# Reading a minibinder interface on a Myxococcota thioesterase

The target is a thioesterase from Myxococcota, and the binder is a 78-residue minibinder.

Target sequence: MLSYLARIIPAYLRAWAARDRTQVSRLQQRVWPTQIDLNMHMNQSVYPQVMEAGRLDLVVRSGALNAWRAQGATVVMAHQHITYRRELRLGAAYLLDTRAVGVDGRILLLESHFLVGERVHAAARVGLLSVGPDGVLSAEAVAAMAAPYLVEALEVEDWRVVGDAVEATVG

Starting binder sequence: SSREEAEAELEAALSERRRMMEENGIDYDLVFNPATENELTPEREAAIVEFGKLAFSNEDFKELEKRIMELLLYLLAQ

Predicted complex (target, then binder):
């Protein structure tokens, strides 16, 4: 436990100290040997785990984690839609961009992009519910809580894949 | 390596989360299955509500969730 905490506490403190109050997370990442499949590409099961970590960085960096905790709320995934455009091979460096782009009723909408330079290798839309001890928070509560943290979606043309649950449109 | 150790610790913590949820009658996969095309069915919403009750009432579960968060942040910083 103590060794475990010694490894975890510095990372948390670095994320907090790097907090810049911007409402976008952009993390330089690399494909590790533990993350690949038999074809030497990042396993599709890894993408959601990395995306979750990116969302955690976003909420710590922006101050949203504290804001949700003050409302007695945590988040649970309502839906996730991932589009894979290009593989990420062992050792590839990529940028993980995570941002909150809107609300749909009780659901907070986030986007994640796996970028190599300006090229999109994968993109995702995630819907989060806010849940407290008394149940799922209302649409009105979510809209009020989320408003300070919403930003424009990253402009990438090949992300406009339309799913049944979510459609990103101008205007 | 320290990254591989952290990844193993994360897997163990996620397994423990599943165990604690199932012990409390909460279907883990209804709440935390990111691979499904998720419909927010009434059954799934009920499971999410029960997860919320557990997460805000059980101190061991709170500590586990905090550990999972810290592991994820550690792995991002590598």
């Amino acid at each position: 436990m103590l060794s475990y905490l010694a490894r975890i506490i510095p990372a948390y403190l670095r994320a907090w100290a790097a907090r810049d109050r911007t409402q976008v997370s952009r993390l330089q990442q690399r494909v590790w040997p533990t993350q690949i499949d038999l074809n030497m590409h990042m396993n599709q099961s890894v993408y959601p785990q990395v995306m979750e970590a990116g969302r955690l960085d976003l909420v710590v960096r922006s101050g949203a984690l504290n804001a949700w905790r003050a409302q007695g709320a945590t988040v649970v995934m309502a839906h996730q839609h991932i589009t894979y455009r290009r593989e990420l091979r062992l050792g590839a460096a990529y940028l993980l961009d995570t941002r909150a782009v809107g609300v749909d009723g009780r659901i907070l909408l986030l986007e994640s992009h796996f970028l190599v330079g300006e090229r999109v290798h994968a993109a995702a839309r995630v819907g989060l519910l806010s849940v407290g001890p008394d149940g799922v928070l209302s649409a009105e509560a979510v809209a009020a809580m989320a408003a300070p943290y919403l930003v424009e979606a990253l402009e990438v043309e090949d992300w406009r894949v339309v799913g049944d649950a979510v459609e990103a449109t101008v205007g | 390596s320290s990254r591989e150790e952290a990844e193993a610790e994360l897997e163990a913590a996620l397994s423990e989360r599943r165990r604690m949820m199932e012990e409390n009658g909460i279907d883990y996969d209804l709440v935390f299955n990111p691979a499904t095309e998720n419909e927010l069915t009434p059954e799934r919403e009920a499971a999410i509500v029960e997860f919320g009750k557990l997460a805000f009432s059980n101190e061991d579960f709170k500590e586990l969730e905090k550990r999972i968060m810290e592991l994820l942040l550690y792995l991002l910083a590598q």

The structures and binding outcomes below all come from computation with a structure prediction model; none has been measured.

## The 35–40 loop and the C-terminal end

The first variant carries T36A/Q78M. Position 36 sits in the binder's loop between helices 1 and 2, and position 78 is its last residue. The predicted effect is positive, so both replacements are carried forward into the reference.

The contacts say little about why. Neither T36 nor A36 holds a steady target contact. Q78 grazes the target's R14 and W32, while M78 grazes only W32. Methionine is the less polar side chain, which may suit the edge of a tryptophan, but that is a thin basis for the gain, and the two replacements are not separated.

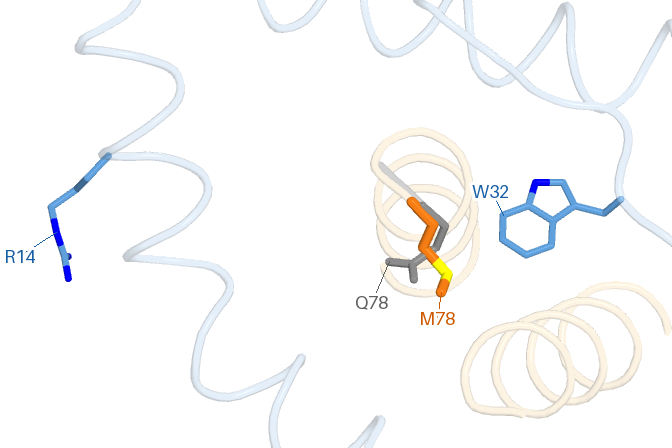
Q78M beside target residues R14 and W32, with the old side chain in gray, the new one in orange and the target's residues in blue. These views use one predicted model apiece and draw its polar contacts as dashes; some don't hold up in repeat predictions, and the text doesn't count them.

## Helix 1, helix 3 and the edge of helix 2

The next variant, R3Y/E4D/L73F, changes two residues near the start of helix 1 and one in helix 3. It is predicted to diminish binding by a large margin, and the reference stays as it was.

In the reference, R3 lies against the target's W32; Y3 has no steady partner. E4 only grazes T34, and the shorter D4 loses even that. L73 sits among Y12, L56 and D57, whereas F73 keeps only L56. Nearby, binder residue E7 also loses its hydrogen bond to T34. A likely reading is that the bulkier phenylalanine fits poorly in a spot that leucine fills, though the three replacements are not separated.

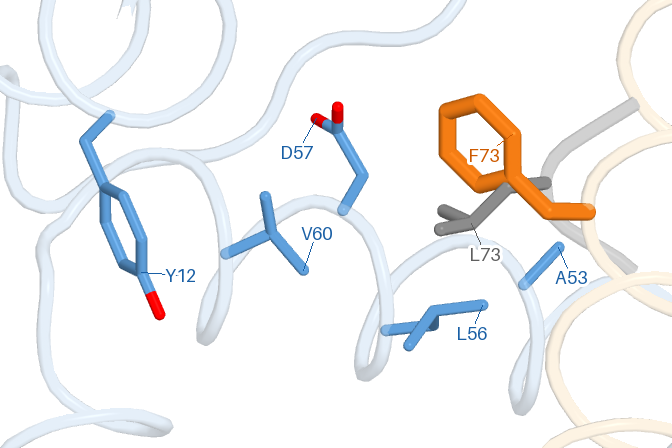
L73F with target residues Y12, A53, L56, D57 and V60.

L40R/E45D/L71E touches the loop, helix 2 and helix 3 together. This variant ranks far lower by prediction, and none of it is kept.

L40 rests on the target's L129 in the reference, and E45 forms a salt bridge with R106. L71 has no steady contact in this version of the design. The model does not place the variant with confidence, so there are no new contacts to compare. Two of the changes put charge where there was a nonpolar side chain, and at position 40 that probably sits badly beside L129. E45D keeps its negative charge on a shorter side chain.

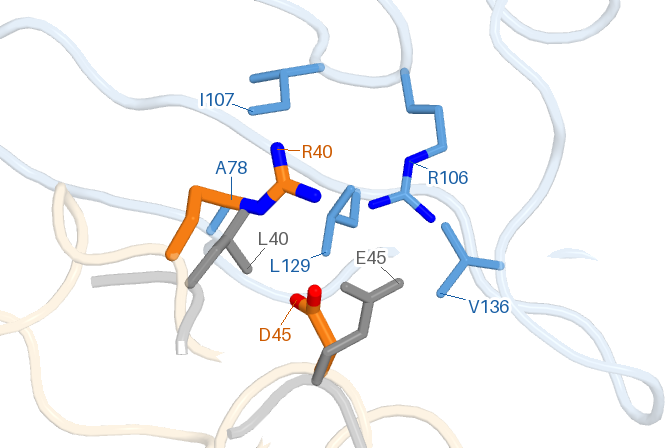
L40R and E45D, laid onto the earlier design's pose, with target residues A78, R106, I107, L129 and V136.

E9M/I48V/L76I makes one replacement in each of the three helices. Predicted affinity increases, and all three become part of the reference.

E9 has no steady contact, while M9 reaches the target's L5, a nonpolar pairing that makes chemical sense. V48 keeps the contacts of I48 with V76 and V131. I76 still touches L27, Q29 and A53, exchanges D57 for V50, and retains its backbone hydrogen bond to Q29. The clearest new contact is at M9, but the gain belongs to the set.

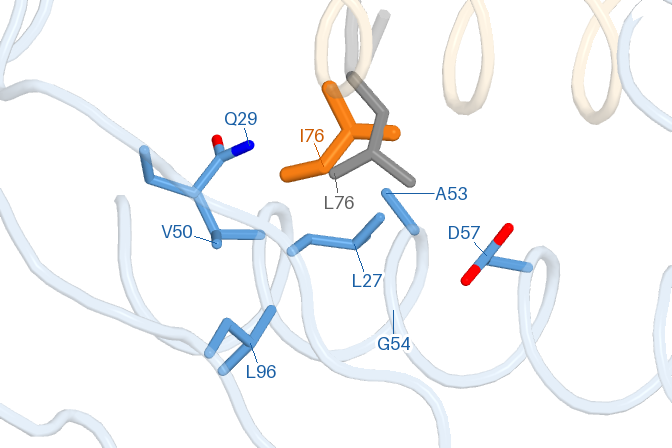
L76I with target residues L27, Q29, V50, A53, G54, D57 and L96.

L64V/M69F/L73F stays entirely within helix 3. The calculation disfavors it, and the reference is unchanged.

Here the contact list grows rather than shrinks. F69 adds Y12 to the L56 and L65 already touched by M69. F73 reaches Y12, A15, L56, D57 and V60, giving up L13. Position 64 has no steady contact with either side chain, and I76 loses its packing on Q29. More contact does not bring a better prediction here; crowding from two added aromatic rings is one possible reason, but the contacts do not settle it.

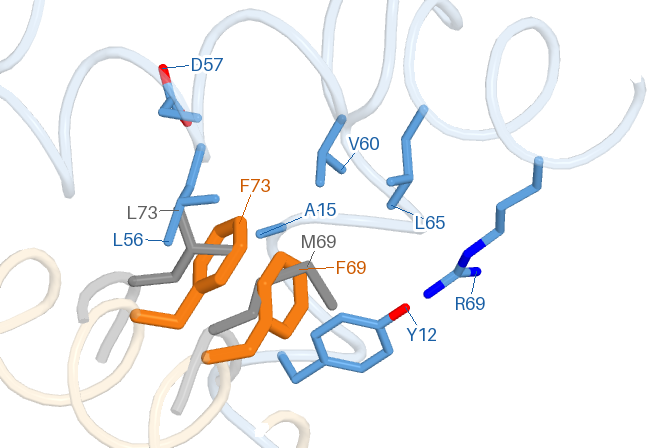
L73F and M69F with target residues Y12, A15, L56, D57, V60, L65 and R69.

N38V/V48I/I76N combines a loop change, a return to isoleucine in helix 2 and a polar residue near the end of helix 3. It is predicted to boost binding by a large margin, and all three replacements are carried forward.

N38 has no steady contact, but V38 packs on the target's M77 and pairs backbone to backbone with Q80. Its neighbors settle too: A35 gains a backbone hydrogen bond to Q80, and A36 gains one with I82. I48 adds L129 to V76 and V131. At position 76, asparagine keeps Q29 and A53 but gives up L27, V50 and the backbone hydrogen bond to Q29. The better-anchored loop is a plausible source of the gain, while the contacts at N76 alone do not explain it.

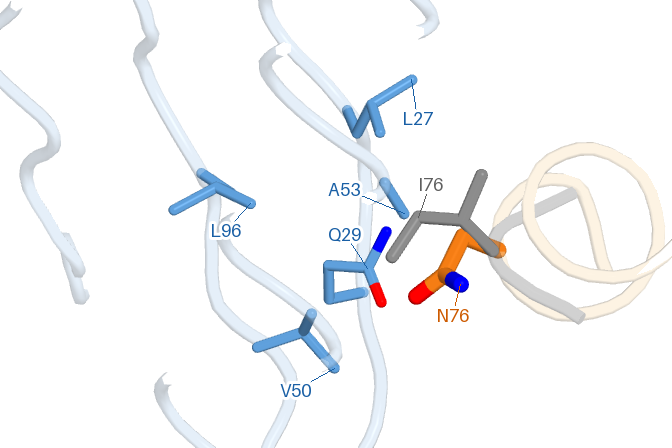
I76N with target residues L27, Q29, V50, A53 and L96.

## The helix 3 face

E4Q/R67Y/L71F pairs a helix 1 change with two aromatic residues in helix 3. The predicted effect is strongly negative, and the reference stands.

Q4 gains packing on T34. R67 rests on the target's Y4 in the reference, but Y67 moves to A6. L71 touches I8, while F71 turns to L5 and I9. Elsewhere, the salt bridge between binder E5 and target R7 disappears, as does the hydrogen bond from E70 to Y4. The larger rings may disturb this face enough to cost those polar contacts.

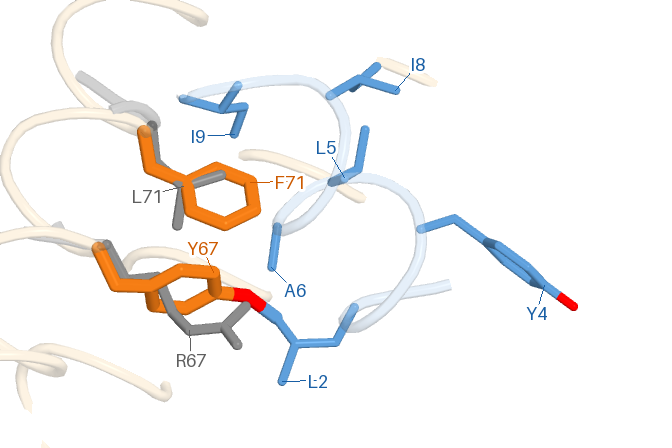
L71F and R67Y with target residues L2, Y4, L5, A6, I8 and I9.

E5K/E70K/L72W reverses two charges and enlarges one nonpolar side chain. The calculation ranks it far lower, so nothing is kept.

E5 forms a salt bridge with the target's R7; K5 cannot, because like charges repel, and it lies on Y4 instead. E70 hydrogen-bonds to Y4 and packs on Y4, I9 and Y12, whereas K70 only grazes I8. W72 retains E52 and L56 and adds Q49. The lost acidic contacts offer the simplest explanation, though the tryptophan's share is unknown.

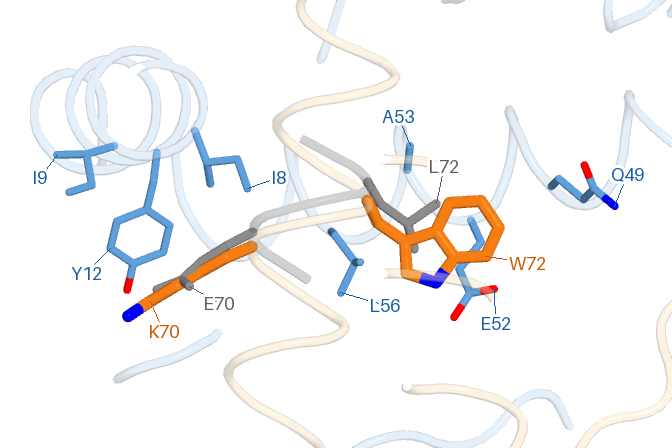
L72W and E70K with target residues I8, I9, Y12, Q49, E52, A53 and L56.

## The loop edge and helix 2

L10Y/A35S/E39I changes one helix 1 residue and two in the loop. Predicted affinity decreases, and the reference remains in place.

Y10 gains packing on the target's Q49. S35, however, loses the backbone hydrogen bond that A35 makes to Q80, and neighboring A36 loses both its pairing with I82 and its packing on I82 and Y84. E39 grazes A78 and H79; I39 has no steady contact. The loosened loop probably outweighs the new contact at Y10.

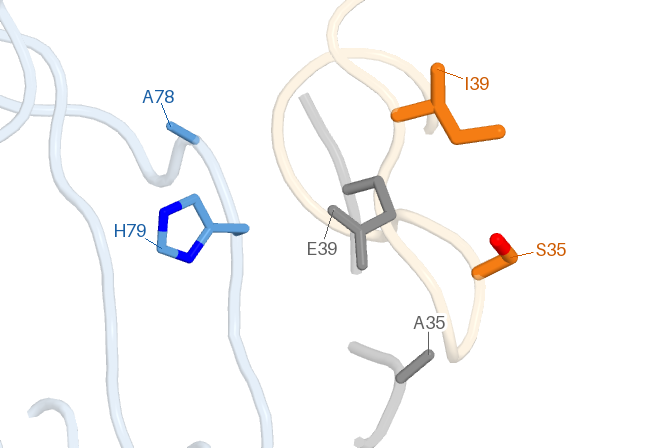
E39I and A35S with target residues A78 and H79.

A36S/I48Q/Y74W reaches the loop, helix 2 and helix 3. By prediction it falls far below the reference, which does not change.

A36 pairs with I82 through its backbone and packs on I82 and Y84, but S36 only grazes Q80 and H81. Q48 keeps V76 and gains a side-chain hydrogen bond to the backbone of M77, yet loses L129 and V131. W74 keeps I8 and gains L5, I9 and Y12 while losing R7 and A11. A polar glutamine is a doubtful match for the nonpolar trio of V76, L129 and V131.

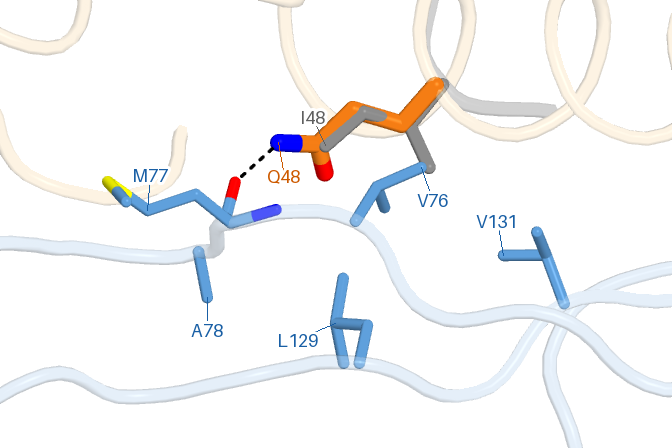
I48Q with target residues V76, M77, A78, L129 and V131.

A6V/I48V/L72H places one replacement in each helix. The variant is strongly disfavored by the calculation and is not carried forward.

A6 and V6 each make only glancing contact, with I8 and L5 respectively. V48 loses L129 but holds V76 and V131. H72 keeps L56 and exchanges E52 for A53. N76 gains packing on L27 and a side-chain hydrogen bond to the backbone of A53, while the loop loses the backbone bonds from A35 to Q80 and between A36 and I82. The polar histidine may suit L56 less well than leucine does, but the loop changes too.

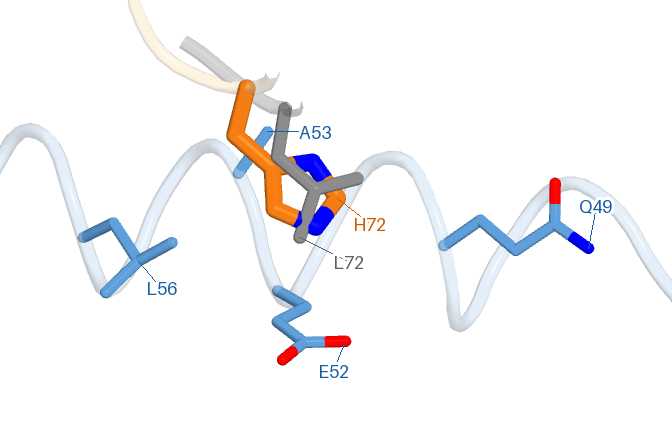
L72H with target residues Q49, E52, A53 and L56.

A36S/E37F/I48F joins two neighboring loop replacements to one in helix 2. It is predicted to diminish binding severely, leaving the reference as it was.

S36 has no steady contact. E37 hydrogen-bonds to the target's H81, whereas F37 packs on M77, H79 and Q80 and pairs with Q80 through its backbone. That bond replaces those of A35 and V38 to the same residue, so the loop appears to sit differently. F48 keeps V76 and L129 but loses V131; its larger ring may not fit where isoleucine does.

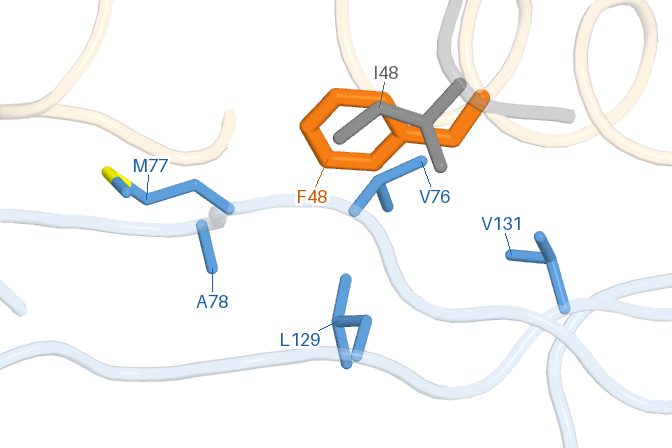
I48F with target residues V76, M77, A78, L129 and V131.

A35S/A36Q/Y74F alters two loop neighbors and removes the hydroxyl from a helix 3 tyrosine. This variant ranks lower by prediction, and the reference holds.

S35 loses the backbone bond to Q80, and Q36 only grazes Q80, H81 and I82. E37 loses H81, and V38 loses M77. In helix 3, Y74 packs on the target's R7, I8 and A11, but F74 merely grazes Y12. Losing the polar hydroxyl may matter near R7, although the loop changes could account for much of the drop.

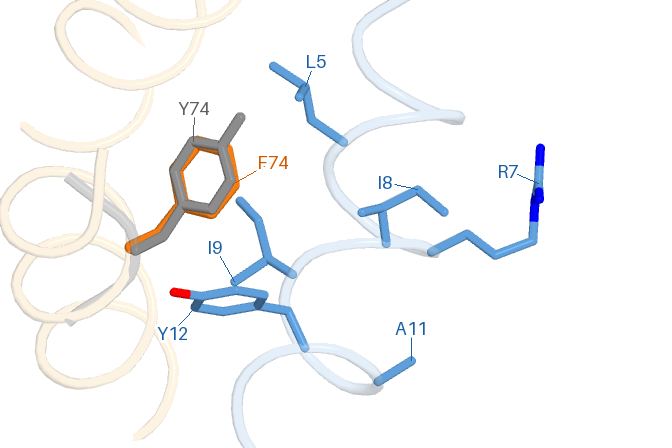
Y74F with target residues L5, R7, I8, I9, A11 and Y12.

## Leucine 40 and the polar anchors

E7D/L40F shortens an acid in helix 1 and enlarges a nonpolar loop residue. Its computed rank is far lower, and neither replacement is kept.

E7 hydrogen-bonds to the target's T34 and packs on it. L40 pairs with A78 through its backbone and packs on A78 and L129. The model gives no reliable placement for the variant, so the new contacts cannot be read. Phenylalanine is nonpolar like leucine, which points to size rather than polarity as a possible problem at position 40, while aspartate may be too short to serve at position 7.

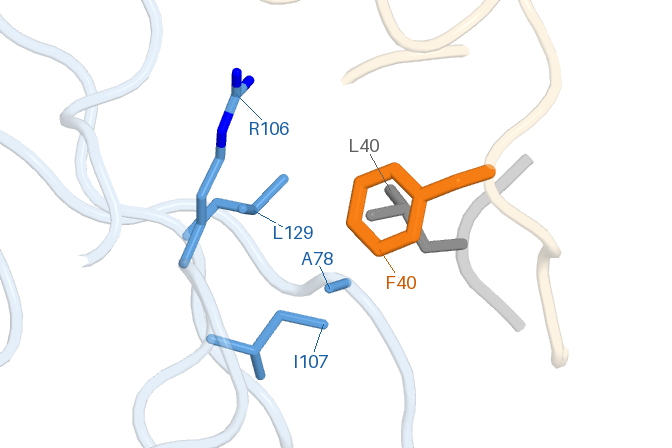
L40F with target residues A78, R106, I107 and L129.

R3V/R44K/R67K removes one arginine and turns two others into lysine. The predicted effect is negative, so the reference is retained.

V3 loses W32, and K67 loses Y4. K44 still hydrogen-bonds to the backbone of M77, but no longer to that of A78, on which it now packs. E7 loses T34, and E70 loses its hydrogen bond to Y4. Lysine keeps the positive charge but has fewer hydrogen-bonding groups than arginine, which fits the partial loss at position 44.

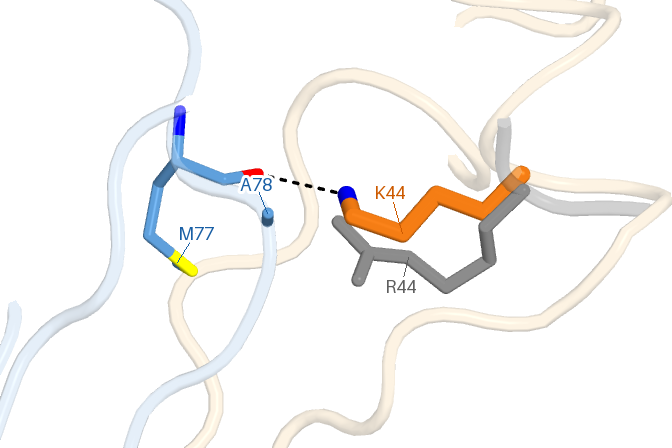
R44K with target residues M77 and A78.

F56H/L73V/N76L changes the end of helix 2 and two positions in helix 3. Binding is predicted to fall sharply, and the reference is not replaced.

F56 covers the target's G72, A73, T74, G132 and P133; H56 keeps only P133. V73 holds Y12 and L56 but loses D57. L76 gains L27 and D57, keeps A53 and gives up Q29. The broad loss around position 56 is the most visible change, and a smaller, more polar ring is a reasonable cause, though the other two replacements may contribute.

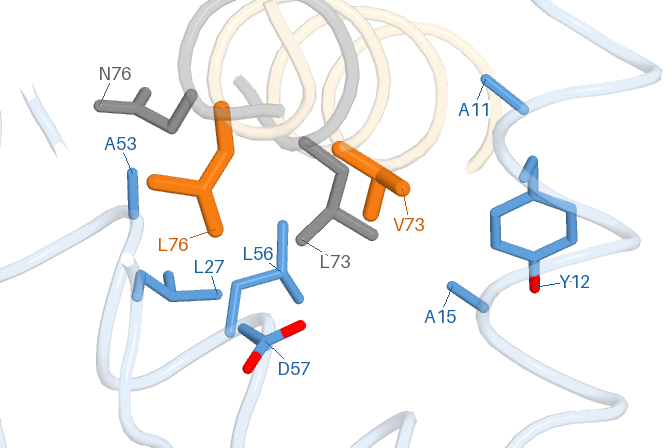
N76L and L73V with target residues A11, Y12, A15, L27, A53, L56 and D57.

## The complete complex

The best-ranked design is therefore the variant that introduced N38V/V48I/I76N. Relative to the start, it carries T36A, N38V, E9M, L76N and Q78M, with isoleucine back at position 48. It is predicted to bind far better than the starting design.

Final binder sequence: SSREEAEAMLEAALSERRRMMEENGIDYDLVFNPAAEVELTPEREAAIVEFGKLAFSNEDFKELEKRIMELLLYLNAM

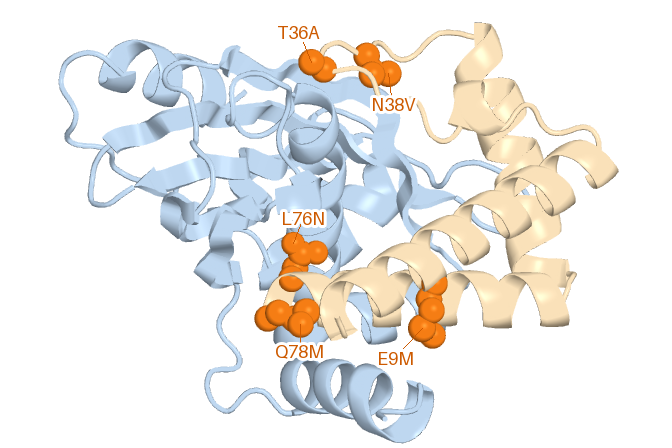
The whole final complex, with the target in pale blue, the binder in pale orange and the side chains that differ from the start shown as orange spheres.

## What this target wants from a binder

The predictions favor a loop that lies close along the target's 78–82 stretch. Small alanines at 35 and 36, valine at 38 and leucine at 40 accompany backbone bonds to A78, Q80 and I82. Every variant with serine or glutamine at 35 or 36 ranks lower and loses such bonds, though always alongside other changes.

Helix 2 calls for a mid-sized nonpolar side chain at 48, facing V76, L129 and V131. Isoleucine is in the best design, valine appears in both a better and a worse variant, and glutamine and phenylalanine appear only in worse ones. Phenylalanine at 56 gives broad cover, and arginine at 44 reaches the backbone of M77 and A78.

On helix 3, leucines at 71, 72 and 73 and tyrosine at 74 are the safer choices against the target's helices. Asparagine at 76 belongs to the best design, but its own contribution is not isolated.

Charge also needs matching: acids at 5 and 45 face R7 and R106, while glutamates at 7 and 70 meet T34 and Y4. What the predictions advise against is charge at 40, reversed charge at 5 and 70, and extra bulk in places already filled. A longer contact list is not, by itself, a sign of a better design.